Q: The target is a DUF2188 domain-containing protein from Cupriavidus.

Target sequence: MGSNLHVVPYGNGWDVIHEGARYAESHHATQQAAISAATALARRKKVDLLVHAPDGSVRTFGCNVGPDLSAIAG

Starting antibody Fv, numbered sequentially along each chain: VH: EVQLVESGGGLVKPGGSLRLSCAASGFTFSDYEMHWVRQAPGKGLEWVSSISDSGSDTYYADSVKGRFTISRDNSGNSLFLQMNSLRVEDTAVYYCARASAIKQYGVDFYYIDNWGQGTLVTVSS VL: QSVLTQTPSASGTPGQRVTISCSGSRSLIGDNDVYWFQQFPGAAPQLLIYRNNNRPSGVPARFSGSKSDTSASLAISGLRSEDEAHYYCAADDHSRERYVFGGGTKVTVL

Structure prediction before any mutation:
Amino acid sequence: MGSNLHVVPYGNGWDVIHEGARYAESHHATQQAAISAATALARRKKVDLLVHAPDGSVRTFGCNVGPDLSAIAG
Amino acid sequence: EVQLVESGGGLVKPGGSLRLSCAASGFTFSDYEMHWVRQAPGKGLEWVSSISDSGSDTYYADSVKGRFTISRDNSGNSLFLQMNSLRVEDTAVYYCARASAIKQYGVDFYYIDNWGQGTLVTVSS
Amino acid sequence: QSVLTQTPSASGTPGQRVTISCSGSRSLIGDNDVYWFQQFPGAAPQLLIYRNNNRPSGVPARFSGSKSDTSASLAISGLRSEDEAHYYCAADDHSRERYVFGGGTKVTVL
């Protein structure tokens, strides 16, 4: 079982990065794009997804994550 | 006080090898990502290689990949750079550098915060 | 070939504001964090700015960093003779798993 995925603010956008990894899997201009990519990757890797907001709040989703998370993160 | 002391530089012919060392003190060496950065005489800085705190992950600039090997001995507080198949273009002062991490959003963000004084490598016929 | 480009030199008189620029692609600057290093003649570099605009302990407030998608800037307000040095921008390039330095800017204090 691989490391869980995080969507985090980085640079002027958002990174998709495995927990404990030095470097991101991908970078996206918007949180919505990062969540979409991370959801697909989390499903393939069978890991959970943690979506971080700039205010520090976190939402956690299982590897069978369903609907678009961007409406919740704001 | 954080200290990084490089050694092992010298004169070598093209195609030769050198092993650089960096002795670390004043901090818990095994907690830090480490880097080699070089500077050709009269030129700017060029990143060479980095290694994770445990030594499990290594990264290289394209210009040195396949020729240089970064390693560390955490019990001996030492960083190494094995340089093989040296070229004239590898002539530079080689700096050992430490990177700190700041945890934010549950992940680490790294920044180089301390440098040694460098050791000169000259590759010349 | 991702490259960070800096103007080779900048100058000012004591008390003036000097701005150093660092330009590159969005994939290098906008997509990553940018760092600045100061190097005095004959000495090793020292960290000046990390993660775009943060100063480590001991770095004077007259140094400030900023960036856009294709450019980063280091500003030195209230220029002093001890600021005469080379300044390097750098990016921690997550997409290519490497660190990239700019070519450097020599700041001369007149």
């Amino acid at each position: 079982m691989g490391s869980n995925l995080h969507v985090v603010p980085y640079g002027n956008g958002w990174d998709v990065i495995h927990e404990g990894a030095r470097y991101a899997e991908s970078h996206h201009a918007t949180q919505q794009a990062a969540i979409s990519a991370a959801t697909a990757l989390a499903r393939r890797k069978k890991v959970d997804l943690l979506v971080h907001a700039p205010d520090g709040s976190v939402r956690t989703f299982g590897c069978n994550v369903g609907p678009d998370l961007s409406a919740i993160a704001g | 006080e954080v200290q990084l002391v490089e050694s092992g530089g010298g004169l070598v012919k093209p195609g030769g090898s050198l092993r650089l060392s960096c002795a670390a003190s004043g901090f818990t060496f095994s907690d830090y990502e480490m880097h080699w950065v070089r500077q050709a005489p009269g030129k700017g800085l060029e990143w060479v290689s980095s290694i994770s705190d445990s030594g499990s992950d290594t990264y290289y600039a394209d210009s040195v990949k396949g020729r240089f090997t970064i390693s560390r001995d955490n019990s001996g507080n030492s960083l190494f750079l094995q340089m093989n198949s040296l070229r004239v273009e590898d002539t530079a002062v080689y700096y050992c550098a430490r990177a700190s991490a700041i945890k934010q959003y549950g992940v680490d963000f790294y920044y180089i915060d301390n440098w040694g004084q460098g050791t000169l490598v000259t590759v010349s016929s | 070939q991702s490259v960070l480009t800096q103007t080779p030199s900048a100058s000012g008189t004591p008390g003036q504001r000097v701005t150093i620029s660092c330009s590159g692609s969005r994939s290098l600057i906008g997509d990553n964090d940018v760092y600045w290093f100061q190097q005095f003649p004959g000495a090793a570099p020292q960290l000046l700015i990390y993660r775009n605009n943060n100063r480590p302990s001991g770095v004077p407030a007259r140094f400030s960093g900023s960036k856009s998608d294709t450019s980063a800037s280091l500003a030195i307000s209230g220029l002093r003779s001890e600021d005469e040095a080379h300044y390097y921008c750098a990016a921690d390039d997550h997409s290519r798993e490497r660190y990239v330095f700019g070519g450097g800017t020599k700041v001369t204090v007149l």

The structures and binding effects all come from scoring modelled interfaces, not from measurement.

What does VL N32→R do? This CDR-L1 asparagine rests against target Y10.

A: Predicted affinity rises, and the mutant becomes the template. The arginine still lies against Y10 and also forms a salt bridge with target D15. Nearby hydrogen bonds rearrange, with VL H94 gaining one to the backbone of target A24 and VL G30 losing one to target N12. The gain probably comes from a side chain long enough to cover the ring and deliver a positive charge to the aspartate.

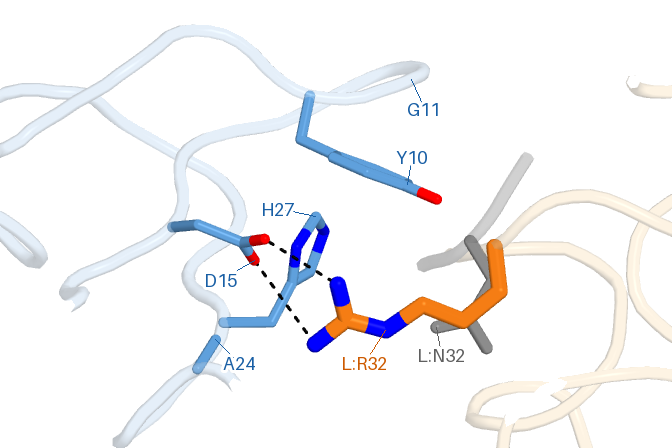
VL N32→R near target Y10, D15 and H27, with the old side chain gray, the new one orange and target residues blue. Throughout, dashed lines are the polar contacts of just the one model drawn; some don't hold up in repeat predictions, and the text doesn't count them.

Q: What about VH Y59→F with VL R98→M? The CDR-H2 tyrosine sits against target R22 and Y23, while the CDR-L3 arginine only grazes Y23.

A: The pair is computed to be favorable, and both mutations enter the template. The contacts stay the same, so they do not explain the gain. Shedding a hydroxyl, or a positive charge in the region of target R22, might help, but neither mutation can be credited alone.

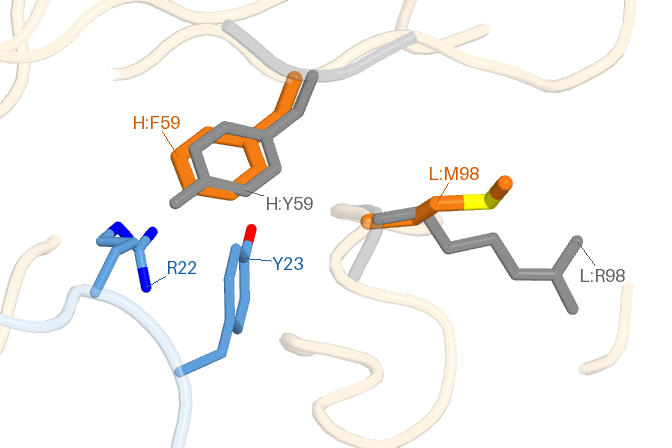
VH Y59→F and VL R98→M with target R22 and Y23.

Q: Suppose VL R32→M is combined with VL E97→M. The arginine touches target Y10 and pairs with D15, and the CDR-L3 glutamate leans on target Y23.

A: Computed binding goes down sharply, and the template stays. There is no reliable model of this complex to inspect. Methionine cannot form the salt bridge, which is a plausible cause, though the second mutation may contribute.

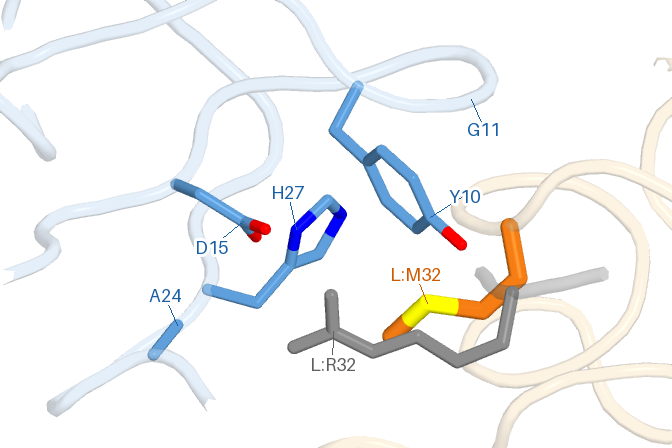
VL R32→M with target Y10, D15 and H27.

Q: And VL R32→L alone, replacing the partner of target Y10 and D15 with a branched hydrophobic residue?

A: It is predicted to bind much more weakly than the template. Leucine only brushes target Y10 and G11, the salt bridge disappears, and VL D33 loses a hydrogen bond to Y10. VL G30 and D69 regain hydrogen bonds to target N12, apparently without compensating. Hydrophobicity seems a poor substitute for arginine's reach and charge.

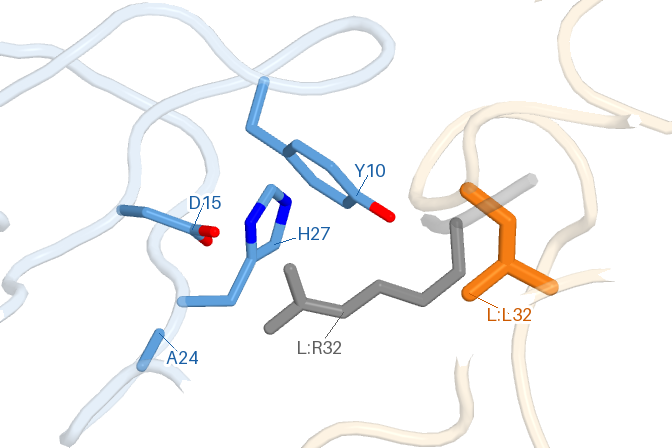
VL R32→L with target Y10, D15 and H27.

Q: How do VL R32→T and VL M98→T fare together? The arginine engages target Y10 and D15, and the methionine skims target Y23.

A: The mutant is far inferior by the score and is set aside. VL T98 skims Y23 as before, and VL T32 still rests on Y10 but makes no bridge to D15. Hydrogen bonds from VL D33 to target Y10 and from VL D92 to target Y23 also go. This suggests that touching the ring is not enough, although the two mutations cannot be separated.

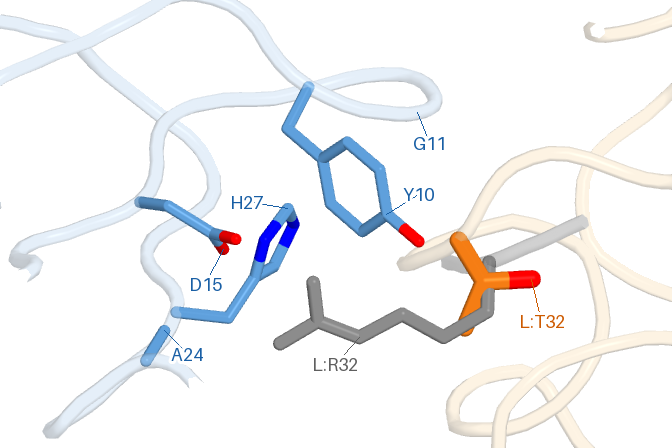
VL R32→T with target Y10, D15 and H27.

Q: What happens with VH Y32→H and VL D31→H? The CDR-H1 tyrosine has no stable contact with the target, and the CDR-L1 aspartate lies against target H27.

A: Predicted affinity falls, so neither is kept. VH H32 remains out of steady contact and VL H31 still meets H27, leaving the loss unexplained by the contacts. An acid may suit the target histidine better, or the VH mutation may act indirectly.

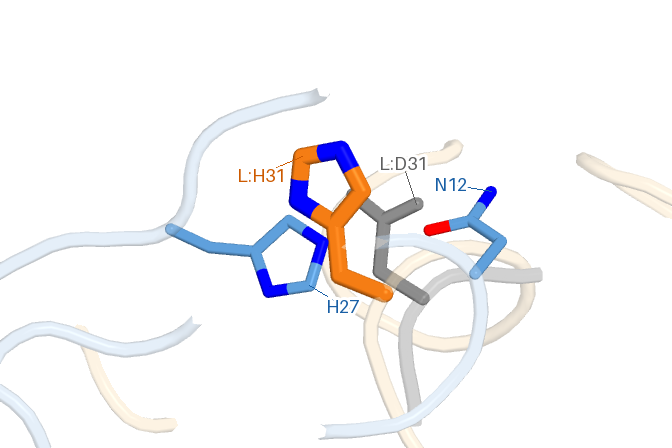
VL D31→H with target N12 and H27.

Q: Consider VH F59→Y with VH V107→F. The phenylalanine contacts target R22 and Y23, and the CDR-H3 valine contacts target V8.

A: Computed binding is about level, and the template is retained. The restored tyrosine keeps the same partners. VH F107 spreads across target H6, V8, I17, H18 and E19, and VH Y105 gains a hydrogen bond to the backbone of target P54. There is evidently room for a ring, but either the wider contact adds little or the other mutation offsets it.

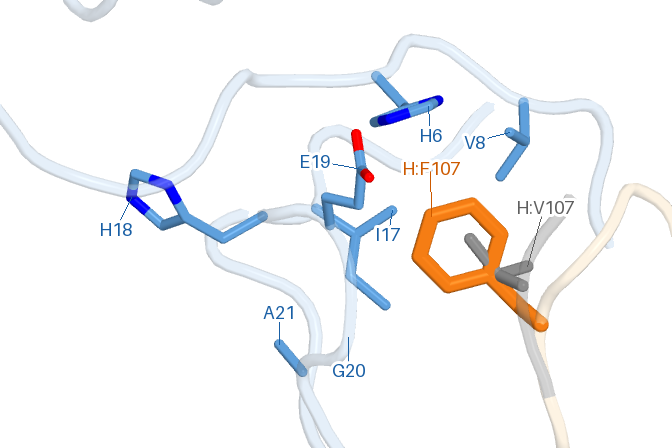
VH V107→F with target H6, V8, I17, H18 and E19.

Q: What does VL M98→Y do, given that the methionine only grazes target Y23?

A: It is computed to be unfavorable and is dropped. The tyrosine finds no lasting target contact, and the binder shifts. VH E33 and F59 no longer nestle against target R22, and VL R32 comes off target Y10, while VH V107 gains target H6 and I17. A bulky ring at this peripheral site may disturb how the rest of the binder sits.

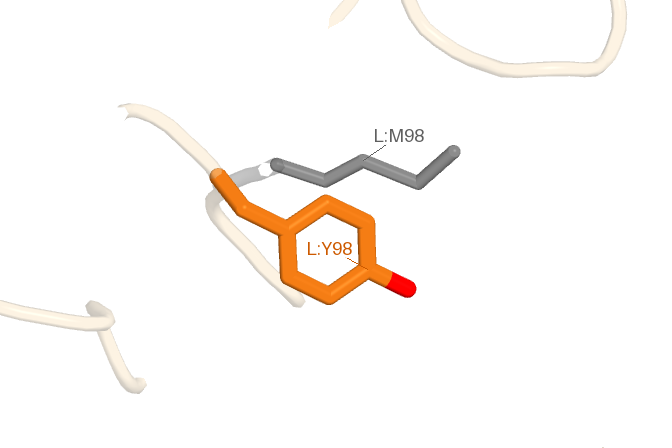
VL M98→Y, with the old binder laid onto the new pose and no target residue close enough to draw.

Q: And VH Y110→Q with VL M98→W? The CDR-H3 tyrosine lies against target R22, and the methionine is at the fringe of target Y23.

A: Computed binding goes down steeply, leaving the template in place. The glutamine still reaches R22, but the tryptophan has no steady partner and the pose moves. VH F59 leaves target R22, and VL R32 loses both target Y10 and its bridge to D15. The resemblance to VL M98→Y points to bulk at that position, though removing the ring beside R22 could add to the cost.

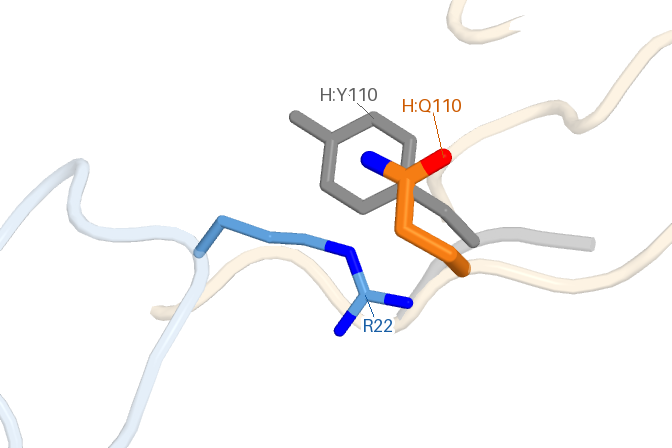
VH Y110→Q with target R22.

Q: What about VL R32→S, a small polar residue in place of the arginine that spans target Y10 and D15?

A: Predicted affinity falls a long way, and the arginine stays. Serine hydrogen-bonds to Y10 but gives up both the packing and the salt bridge. VL D33 and D92 also lose hydrogen bonds to target Y10 and Y23, respectively. New ones elsewhere, such as VL D31 to target H27, do not appear to replace what arginine supplies.

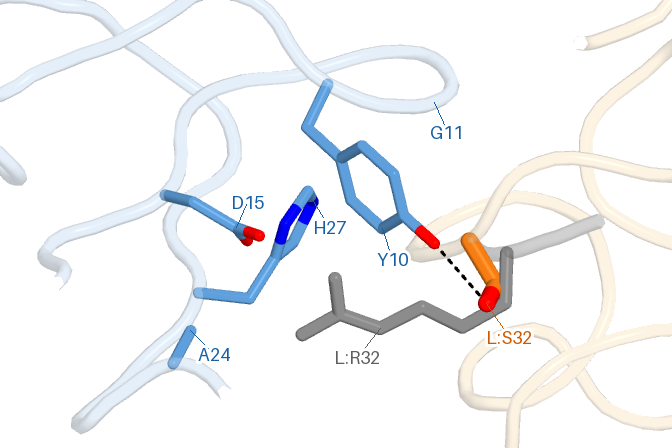
VL R32→S with target Y10, D15 and H27.

Q: How does VL Y99→E fare? This CDR-L3 tyrosine makes only glancing contact with target Y23.

A: The score is essentially unchanged, so it is not adopted. The glutamate forms a salt bridge with target R22 and a hydrogen bond to Y23, while VL D92 loses its own bond to Y23. R22 already has acidic partners in VH E33 and VL D92, so another may barely repay the cost of leaving water.

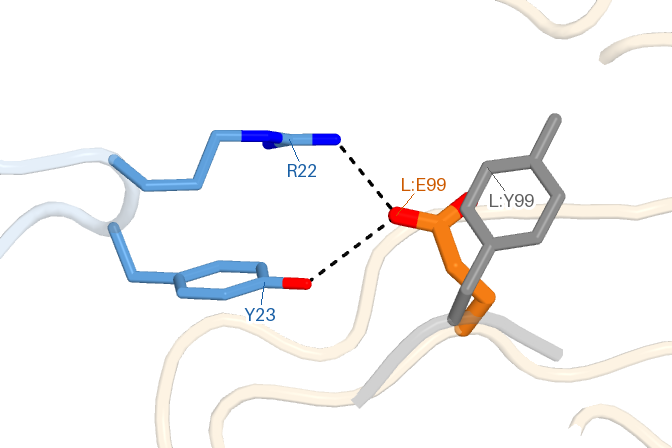
VL Y99→E with target R22 and Y23.

Q: What happens with VH F109→A, where the CDR-H3 phenylalanine rests on target Y10?

A: Predicted affinity holds roughly steady, and the template keeps phenylalanine. Alanine hardly reaches Y10, but VH V107 picks up contacts with target Y10, D15 and I17. The neighboring valine may be making up for the missing ring.

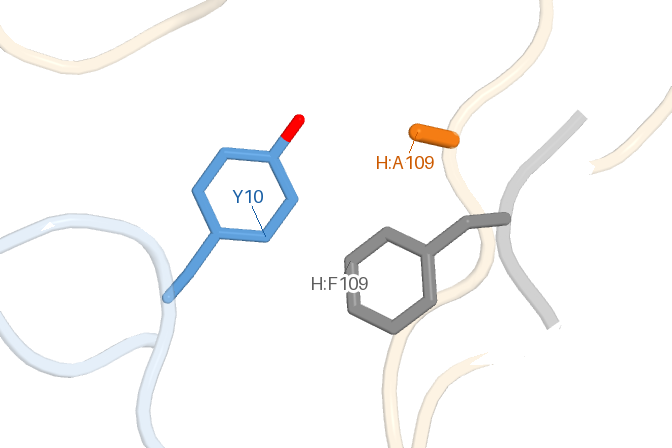
VH F109→A with target Y10.

Q: And VL E97→K, reversing the charge of a residue that leans on target Y23?

A: It is computed to be about neutral and is not carried forward. Lysine leans on Y23 just as glutamate does. The contact probably uses the hydrocarbon stretch that both side chains share, with the charge mattering little.

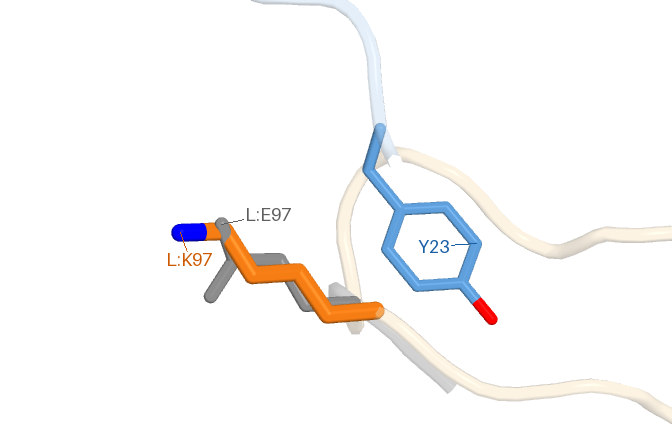
VL E97→K with target Y23.

Q: Suppose VH Y105→T is paired with VL H94→L. The CDR-H3 tyrosine covers target V8, P9 and H52, with a backbone hydrogen bond to H52. The CDR-L3 histidine touches target Y23 and hydrogen-bonds to the backbone of A24.

A: This mutant is predicted to bind more tightly and becomes the template. The threonine only brushes target H6, H52 and V58, while the leucine fits against Y23 and A24. VH G106 gains a backbone-to-backbone hydrogen bond with target G20, and VH V107 reaches target H6 and I17, though VL D33 and D92 lose hydrogen bonds. A smaller residue may let CDR-H3 settle differently, and leucine may suit the nonpolar faces of Y23 and A24, but their shares are unknown.

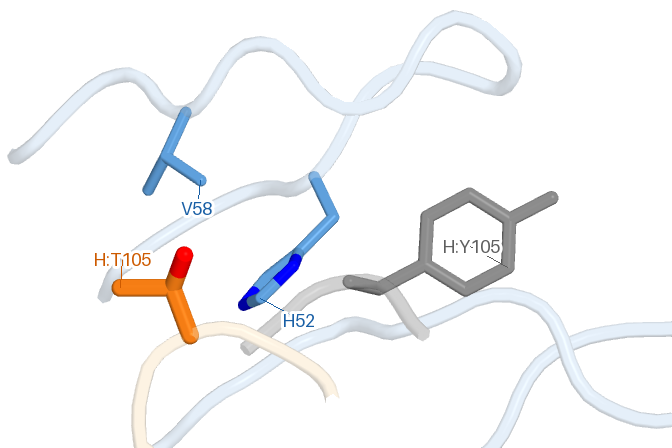
VH Y105→T with target H52 and V58, the old binder laid onto the new pose.

Q: What about VH D57→F with VL R32→Y? The CDR-H2 aspartate just skirts target G20, and the arginine holds target Y10 and D15.

A: The pair is far inferior by the score and is discarded. The predicted arrangement is too uncertain to read contacts from. Tyrosine lacks the positive charge for D15, which fits the other replacements of this arginine, but the phenylalanine could also be responsible.

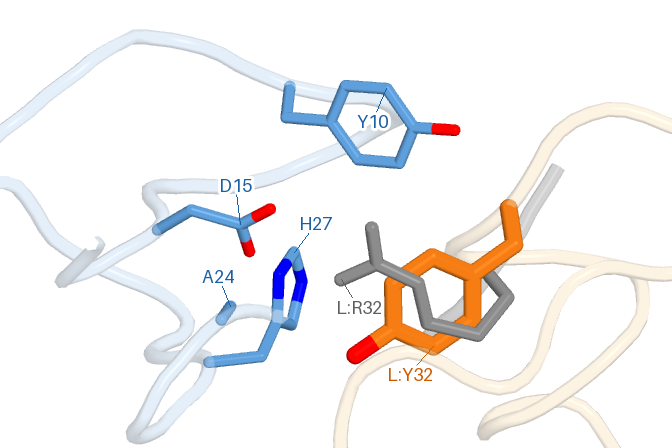
VL R32→Y with target Y10, D15 and H27.

Q: How do VH E33→K and VL D31→S fare? The CDR-H1 glutamate lies against target R22 and forms a salt bridge with it, and the aspartate touches target H27.

A: They are computed to be strongly unfavorable, and the template stands. No dependable pose emerges. Lysine would put a positive charge beside R22, making repulsion a likely cause, though the serine's effect is not isolated.

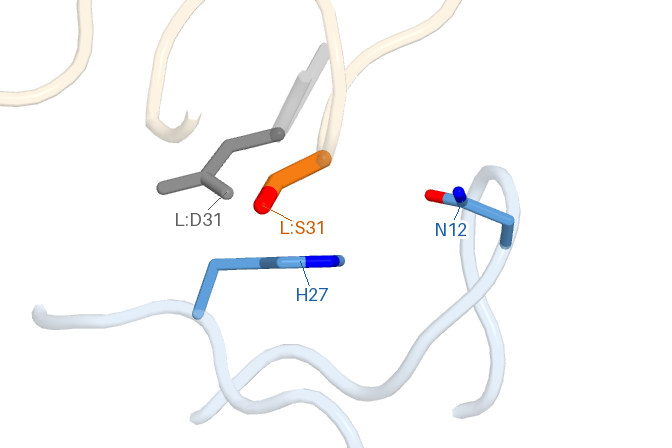
VL D31→S with target N12 and H27.

Q: Which design is best overall?

A: The template carrying VH Y59→F and Y105→T with VL N32→R, H94→L and R98→M. It is predicted to bind far more tightly than the starting design, and its interface is modelled with confidence.

Final sequence: VH: EVQLVESGGGLVKPGGSLRLSCAASGFTFSDYEMHWVRQAPGKGLEWVSSISDSGSDTFYADSVKGRFTISRDNSGNSLFLQMNSLRVEDTAVYYCARASAIKQTGVDFYYIDNWGQGTLVTVSS VL: QSVLTQTPSASGTPGQRVTISCSGSRSLIGDRDVYWFQQFPGAAPQLLIYRNNNRPSGVPARFSGSKSDTSASLAISGLRSEDEAHYYCAADDLSREMYVFGGGTKVTVL

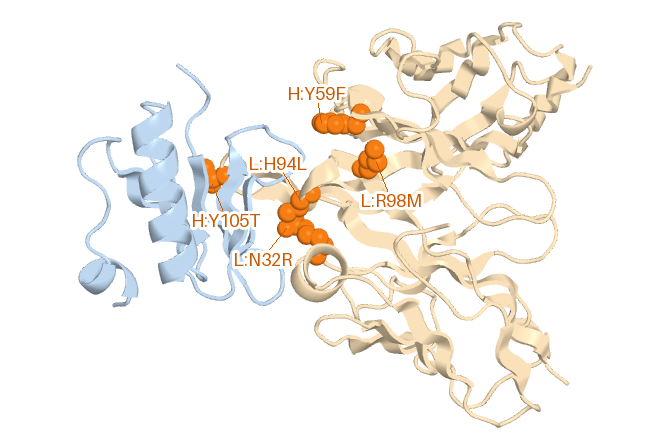
The whole final complex, with the target pale blue, the binder pale orange and side chains that differ from the start as orange spheres.

Q: What does this target want from a binder?

A: Most clearly, the predictions favor arginine at VL 32, lying on target Y10 and pairing with D15. Every mutant that replaces it is computed to be much worse.

Around target R22, they favor keeping the acids VH E33 and VL D92, with an aromatic ring at VH 59. Target Y23 and A24 accept leucine at VL 94, while VL 97 tolerates either charge. In CDR-H3, the favored arrangement has a small residue at VH 105, the VH G106 backbone bonded to target G20, and hydrophobic contact from VH V107 to target H6 and I17. The support for VH F59, VH T105, VL L94 and VL M98 comes only from paired mutations.

The predictions argue against large rings at VL 98 and, less directly, against a positive charge at VH 33 or giving up VL D31 beside target H27. Extra contacts, even a new salt bridge, do not by themselves guarantee a higher predicted affinity.